Interviewer: The target is a response regulator from Bradyrhizobium: MAHTLNIISVVCDDQSVREPLMDMIIAAGCVAELFRSADEFLSSKSDIRTSCLIADMQLTSASGLDLYEQLIASGKTIPTILLVAGPDDDNRARALQAGVSQVLRKPFDKGELLACIKSTFKDRKTIRGRP

The starting antibody Fv, numbered sequentially along each chain, is: VH: EVQLVESGGGLMRPGGSLKLSCAASGFTFSKFRMSWVRQTPEKRLEWVAYISARGSVSYYADTEKGRFTISRDNAKNTLYLQLSSLKIEDTAMYYCVREEFFKRILDYWGQGTSVTVSS VL: DIKMTQSPSSMYASLGERVTFTCKASQDIDDRLSWFQQRPGKSPKTLIYRANTLKDGVPSRFSGSGSGQDYSLTISSLEYEDMGVYFCLQSYYITYTFGGGTKLELK

Modelled complex:
Amino acid sequence: MAHTLNIISVVCDDQSVREPLMDMIIAAGCVAELFRSADEFLSSKSDIRTSCLIADMQLTSASGLDLYEQLIASGKTIPTILLVAGPDDDNRARALQAGVSQVLRKPFDKGELLACIKSTFKDRKTIRGRP
Amino acid sequence: EVQLVESGGGLMRPGGSLKLSCAASGFTFSKFRMSWVRQTPEKRLEWVAYISARGSVSYYADTEKGRFTISRDNAKNTLYLQLSSLKIEDTAMYYCVREEFFKRILDYWGQGTSVTVSS
Amino acid sequence: DIKMTQSPSSMYASLGERVTFTCKASQDIDDRLSWFQQRPGKSPKTLIYRANTLKDGVPSRFSGSGSGQDYSLTISSLEYEDMGVYFCLQSYYITYTFGGGTKLELK
């Protein structure tokens, strides 16, 4: 029986972050889709097929939290991991209160990322039975 | 129809404070990113700030750092701009502007509220 | 901060003429450029977004072009209601920047 492939979409304008993330996602047995901007992600229609969104808090013309809020406003409930830089406790709390699944501080190691992905897919599996 | 109605402008002295309001109607306010844009007496347009659809993040022009606060109350369909430590160069018509995020378009403008700062 | 330079700062033109305004960004803005019209005594009105897409209800005599750092707005046949000031805006970066405007007057 073929495995169910989970698509993880990465929205980040820094190639030095995107490419290692792709490697980690593939190593976790998922499909990685990479986007340089929120606009590129939304234009590709990947939001329909994305199992988990990893978005940088700092994007060129918006924040990753802006993108998340807009997805919610459009009726799309994609489990989301936000990447933040430095000590950003206020933005972390704000993101979690807004419904973001996890906030991951850069720099992070592979184990931290995989734990976030695993936790996020656990939550998705609890709502998987919906029509 | 989309309507944006600004209020709260007036004549102020330097160092004063003022809170502008924008009442929104004719659309689902909580779906849209909102901006304040001002027009100086020299007729230049200056973007002041925007706030995300649910209010979780906001960004400001560098010249307004620390003096202005954008906020929104989605239950009241109202956008706010708190102006503090006013300067003569803050004299302008202040516009409330709606942004459609997916299209990256500032698509509706209010009629503006006037702020004059003079000694 | 990114600088937006509009040219010319003002111009005179006759009804029926083809007019073109330019807007130059100090860095690549990836087509995140909008054009606005402000008629005398009125609020600004959006004409074009994403460099070349007309907002619904804008007459087809308006068109936008360009890419990268260099953008243009063209009115193919000037009409009386087209008098006013035209502004460009970049929305590629997290902080937005308007150009200085181009004033269009009848000859």

Designer: All structures and binding effects here are computed rather than measured, and may be mistaken.

Interviewer: VL Ile94 lies against target Ala62 and shares a backbone hydrogen bond with Thr60. How does glutamine in its place affect the bound state?

Designer: It is predicted to destabilise it. No reliable pose emerges, but a polar amide may be a poor partner for alanine's methyl group.

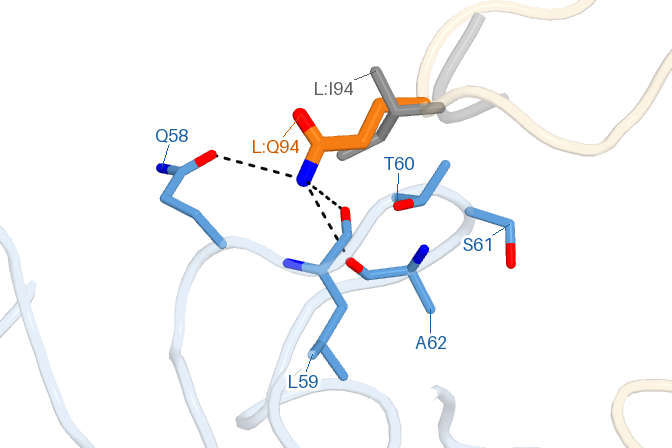
Glutamine in place of VL Ile94 near target Thr60 and Ala62, with the old side chain gray, the new one orange and target residues blue. The close-ups each come from a single predicted structure, whose polar contacts are dashed; the discussion ignores those that don't recur across predictions.

Interviewer: VH Arg104 forms a salt bridge with target Asp39 and a hydrogen bond with Ser61. Does glycine there raise, lower or preserve binding?

Designer: It lowers predicted binding, leaving the pose uncertain. Glycine has no side chain for either interaction and may also loosen the loop.

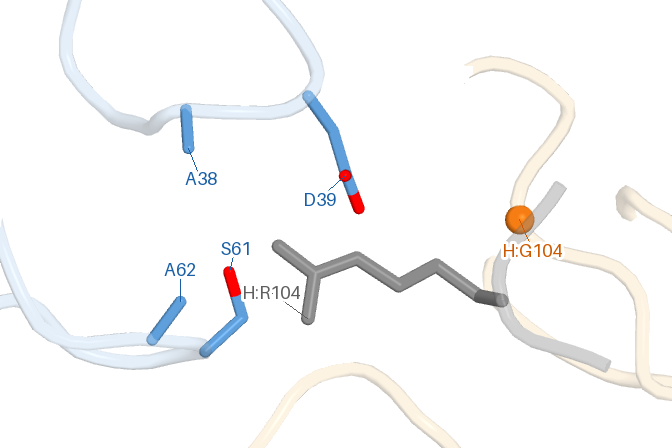
Glycine in place of VH Arg104, near target Asp39 and Ser61.

Interviewer: VH Val57 touches target Leu65, and VH Tyr59 touches Ser63. Is a mutant with isoleucine and tryptophan, respectively, an improvement or a regression?

Designer: A predicted regression, without a dependable pose. Both replacements are larger, so crowding is plausible, though either could be responsible.

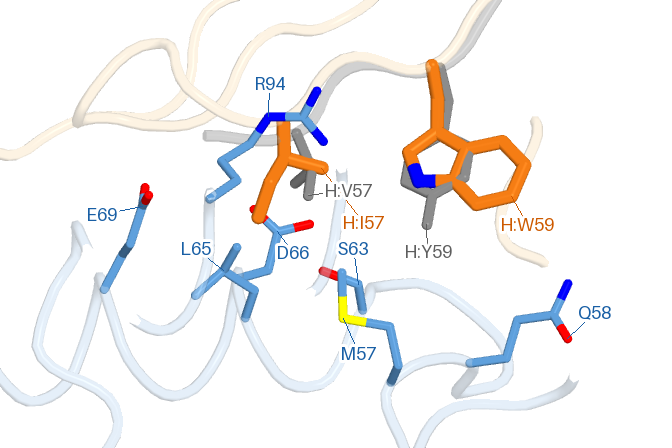
VH Ile57 and Trp59 overlaid on the earlier pose, near target Ser63 and Leu65.

Interviewer: Take histidine in place of VH Tyr50, valine in place of VL Arg32 and leucine in place of VL Tyr92. Tyr50 grazes target Ser61 and Asp66, Arg32 pairs with Asp39, and Tyr92 touches Thr60 and bonds backbone to backbone with Ser61. Is binding tighter or looser?

Designer: Far looser, the prediction says, and the pose is unresolved. Losing the charge opposite Asp39 is a likely cause, but the three mutations cannot be separated.

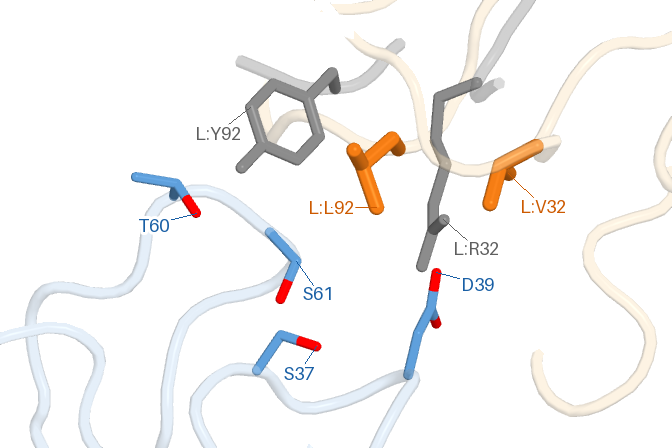
VL Leu92 and Val32, near target Asp39, Thr60 and Ser61.

Interviewer: VH Phe101 nestles among target Ala38, Leu42, Ala62, Leu67 and Gln70. What does valine in its place do to the bound state?

Designer: It greatly destabilises the modelled complex, which has no trustworthy pose. Valine is hydrophobic but probably too short to fill this largely nonpolar pocket.

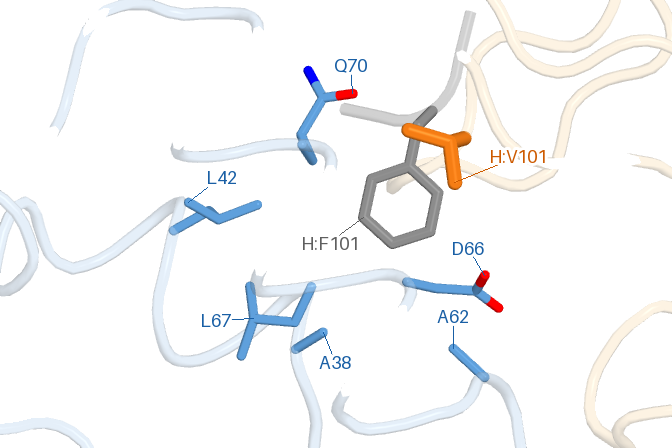
Valine in place of VH Phe101, near target Ala38, Leu42 and Leu67.

Interviewer: Now tyrosine replaces VH Ser52, tryptophan VL Ile94, and leucine VL Tyr96. Ser52 touches target Asp66 and hydrogen-bonds to Glu69, Ile94 meets Thr60 and Ala62, and Tyr96 has no lasting contact. Does binding rise, fall or hold?

Designer: Predicted binding falls sharply, with no clear pose. Two bulky rings at existing contacts may hold the partners apart, though no single mutation can be blamed.

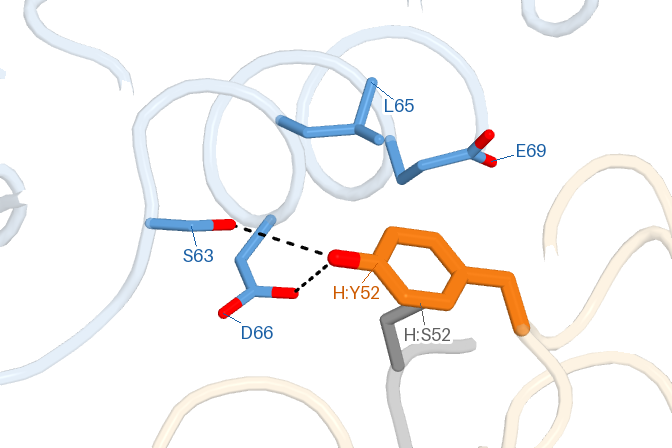
Tyrosine in place of VH Ser52, near target Asp66 and Glu69.

Interviewer: VH Ser56 touches target Leu65, Glu69 and Arg94, hydrogen-bonding to the last two. Is tyrosine there an improvement or a regression?

Designer: A predicted improvement, making this the best design so far. Tyr56 keeps the backbone bond to Glu69 and rests against Glu69, Arg94, Gln97 and Ala98, while VH Arg54 gains a salt bridge to Glu69. Covering more helical surface apparently outweighs losing serine's hydroxyl bond.

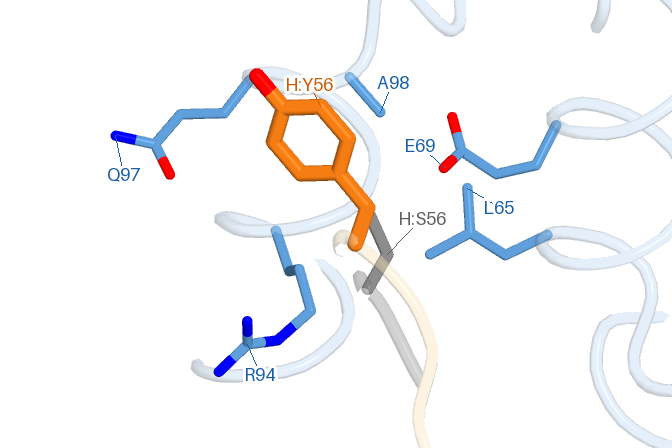
Tyrosine in place of VH Ser56, near target Glu69, Arg94, Gln97 and Ala98.

Interviewer: With Tyr56 kept, VH Ser52 touches and hydrogen-bonds to target Glu69. Does aspartate in its place bind more tightly or more loosely?

Designer: Much more loosely in the prediction, with no settled pose. Aspartate would trade a hydrogen-bond donor for a negative charge beside Glu69 and Asp66, which probably repel it.

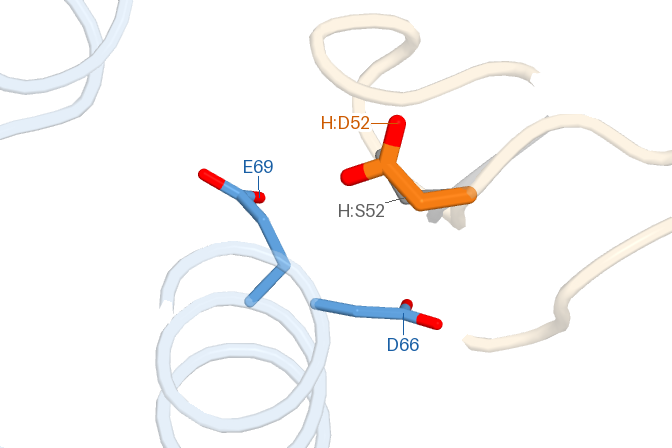
Aspartate in place of VH Ser52, near target Asp66 and Glu69.

Interviewer: VL Tyr92 leans on target Thr60. How does asparagine in its place affect the bound state?

Designer: Computed stability is about the same, so tyrosine stays. Asn92 only brushes Thr60 and Ser61, suggesting that the ring contributes little.

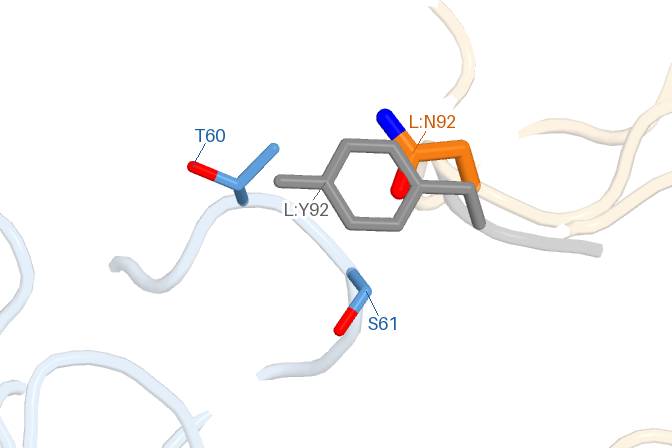
Asparagine in place of VL Tyr92, near target Thr60 and Ser61.

Interviewer: VH Tyr59 now just grazes target Ser63, and VH Phe102 touches Leu42. Do leucine at 59 and alanine at 102 raise, lower or preserve binding?

Designer: They raise predicted binding greatly, giving the best design so far. Leu59 has no stable contact, and Ala102 still reaches Leu42. VH Tyr50 now presses against target Asp66, and VL Arg32 hydrogen-bonds to Ser37. Shedding bulk may let the antibody seat better, but neither mutation appears alone.

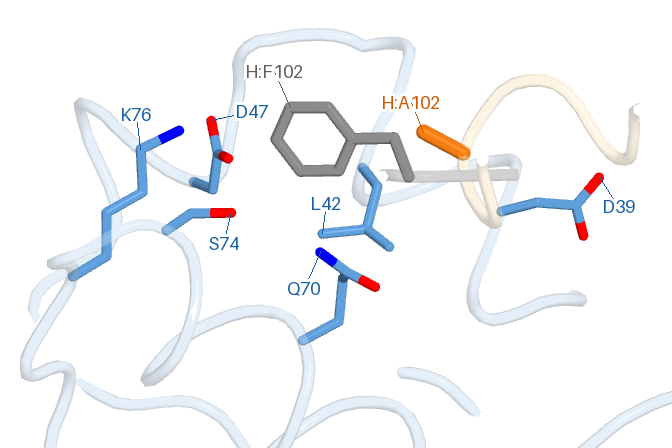
Alanine in place of VH Phe102, near target Leu42 and Gln70.

Interviewer: From that design, VH takes leucine in place of Arg54, threonine in place of Val57 and tyrosine back in place of Leu59. Arg54 touches target Glu69 and Ile72, with a salt bridge and backbone bond to Glu69 and a bond to Ala98's backbone. Val57 touches Leu65 and Asp66, while Leu59 has no regular partner. Improvement or regression?

Designer: A predicted improvement, and all three carry forward. Leu54 loses the salt bridge and Ala98 bond but keeps the rest, Thr57 hydrogen-bonds to Glu69, and Tyr59 skims Ser63. VH Tyr56 gains contact with Leu65 and VH Phe101 with Asp39, while VH Tyr50 lets go of Asp66 and VH Ser52 packs less against Glu69. Leucine plausibly suits Ile72 while threonine's hydroxyl satisfies Glu69, though the credit cannot be divided.

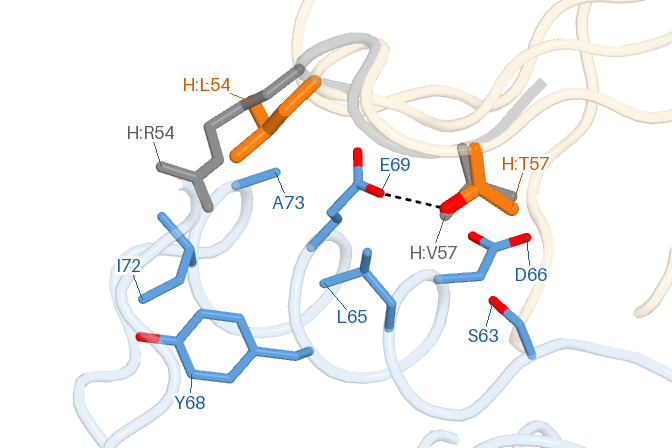
VH Leu54 and Thr57, near target Leu65, Glu69 and Ile72.

Interviewer: Consider serine in place of VL Asn52, which has no steady contact, and methionine in place of VL Ile94, still at target Thr60 and Ala62. Tighter or looser?

Designer: Neither; it is expected to bind about as well, so the best design so far stands. Ser52 also lacks a partner, Met94 keeps isoleucine's contacts and adds Ser61, and VH Arg104 hydrogen-bonds to Ser61. Another nonpolar chain seems acceptable at 94.

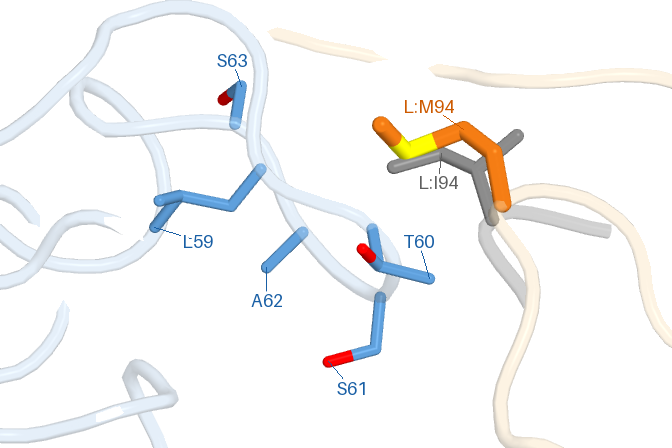
Methionine in place of VL Ile94, near target Thr60, Ser61 and Ala62.

Interviewer: VH Phe101 now touches target Ala38, Asp39, Leu42 and Ala62. What does tryptophan there do to the bound state?

Designer: It destabilises it in the prediction. Trp101 trades Asp39 for Asp66 and Leu67, and VH Thr57 also meets Asp66. The added contacts don't explain the decline; perhaps the larger ring fits awkwardly.

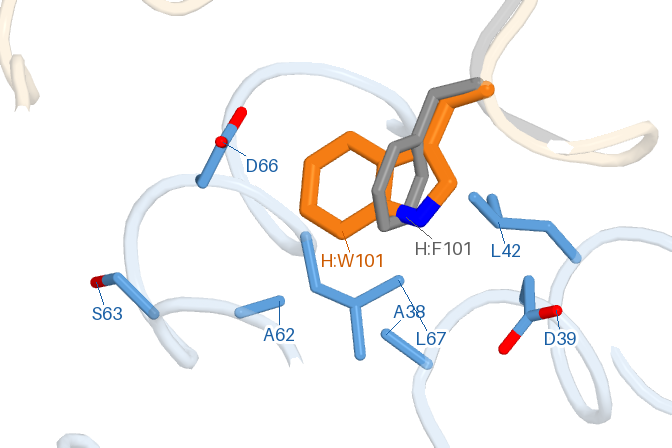
Tryptophan in place of VH Phe101, near target Leu42, Asp66 and Leu67.

Interviewer: Next come valine in place of VH Glu100, which has no persistent contact, leucine in place of VH Phe101 in that pocket, and methionine in place of VL Ile94 beside Thr60 and Ala62. Does binding rise, fall or hold?

Designer: Predicted binding roughly holds, and none is kept. Val100 stays out of contact, Leu101 touches only Leu42, and Met94 meets Ala62 and Ser63 without the Thr60 bond. The thinner contacts don't explain the tie. Leucine may suffice, or removing Glu100's charge near an acidic surface may compensate.

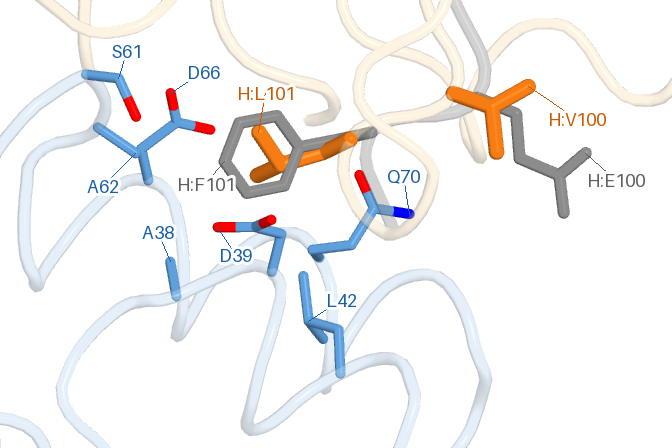
VH Leu101 and Val100, near target Asp39, Leu42 and Asp66.

Interviewer: VH Arg33 forms a salt bridge with target Asp66, VH Thr57 bonds to Glu69, and VH Ala102 touches Leu42. Are leucine, valine and aspartate, respectively, an improvement or a regression?

Designer: A large predicted regression, with no credible pose. Two acidic target residues lose polar partners and a charge lands beside Leu42; any of these could matter.

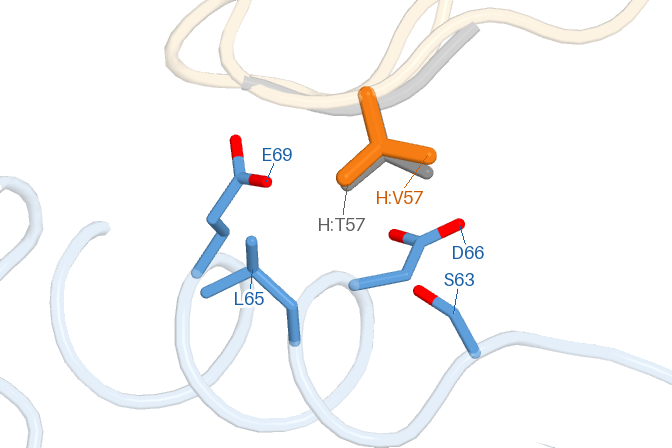
Valine in place of VH Thr57, overlaid on the earlier pose near target Asp66 and Glu69.

Interviewer: What about arginine in place of VH Lys31, glutamine in place of VH Arg33 and glutamate in place of VL Asp30? Lys31 brushes target Gln70 and Ala73, Arg33 pairs with Asp66, and Asp30 has no consistent contact. Tighter or looser?

Designer: Far looser, as modelled, despite new bonds. Arg31's backbone and Gln33 bond to Gln70, Glu30 pairs with target Arg36, VH Tyr50 bonds to Asp66, and VH Arg104 to Ser61's backbone. But the Asp66 salt bridge goes, as does some VH packing against Asp39 and Leu42. That bridge is a likely factor, though Arg33 never changes alone.

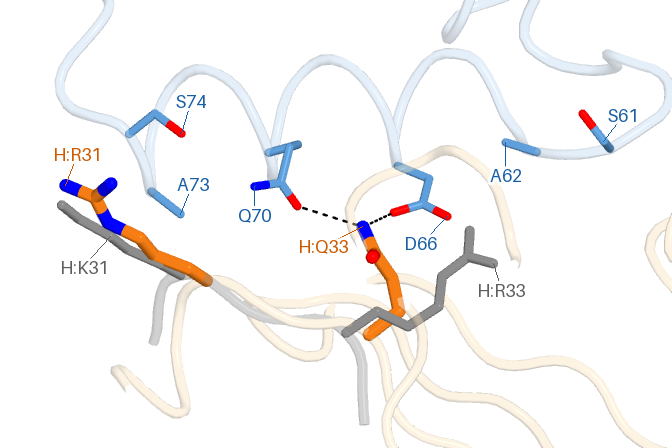
VH Gln33 and Arg31, near target Asp66, Gln70 and Ala73.

Interviewer: How does threonine in place of VH Phe101, which touches target Ala38, Asp39, Leu42 and Ala62, affect the bound state?

Designer: It is predicted to destabilise it severely, leaving the pose in doubt. Like valine, threonine is short and branched near the backbone, so it probably leaves the pocket underfilled.

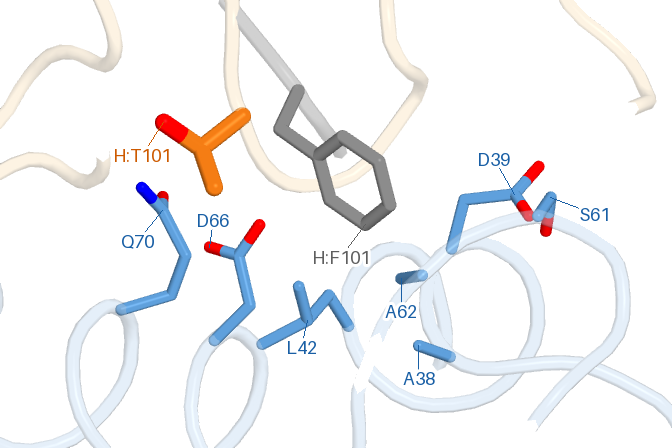
Threonine in place of VH Phe101, overlaid on the earlier pose near target Ala38, Leu42 and Ala62.

Interviewer: Which design is best overall?

Designer: The one with VH Leu54, Tyr56, Thr57 and Ala102. Its predicted binding is far better than the starting design's, and its interface is modelled with confidence: VH: EVQLVESGGGLMRPGGSLKLSCAASGFTFSKFRMSWVRQTPEKRLEWVAYISALGYTSYYADTEKGRFTISRDNAKNTLYLQLSSLKIEDTAMYYCVREEFAKRILDYWGQGTSVTVSS VL: DIKMTQSPSSMYASLGERVTFTCKASQDIDDRLSWFQQRPGKSPKTLIYRANTLKDGVPSRFSGSGSGQDYSLTISSLEYEDMGVYFCLQSYYITYTFGGGTKLELK

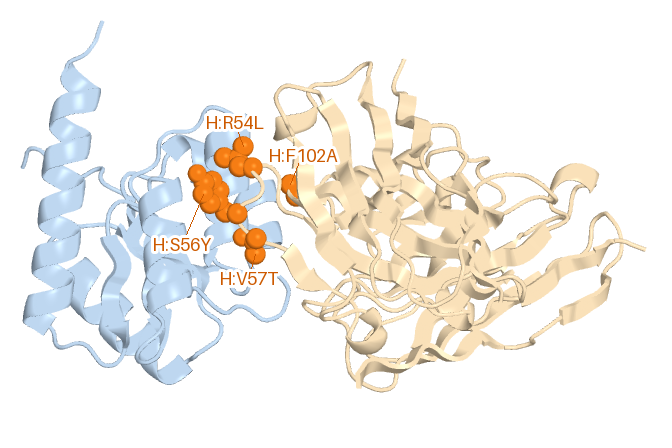
The final complex, with the target pale blue, the binder pale orange and side chains that differ from the start as orange spheres.

Interviewer: What does this target want from a binder?

Designer: The predictions favor a hydrophobic anchor at VH 101, against target Ala38, Leu42 and Ala62. Phenylalanine serves well, leucine passes alongside other mutations, and tryptophan does worse. They also favor tyrosine at VH 56, spread over target Leu65, Gln97 and Ala98, and isoleucine or methionine at VL 94 beside Ala62. Small Ala102 and nonpolar Leu54 in VH look suitable, though each arrives with other changes.

The target's acidic residues call for complementary partners: VH Arg33 for Asp66, VH Arg104 with VL Arg32 and Arg50 around Asp39, and the hydroxyls of VH Ser52 and Thr57, plus the backbone of VH 54 to 56, for Glu69.

The predictions argue against short side chains at VH 101, a negative charge at VH 52, glutamine at VL 94, and removing the arginines that face Asp39 and Asp66.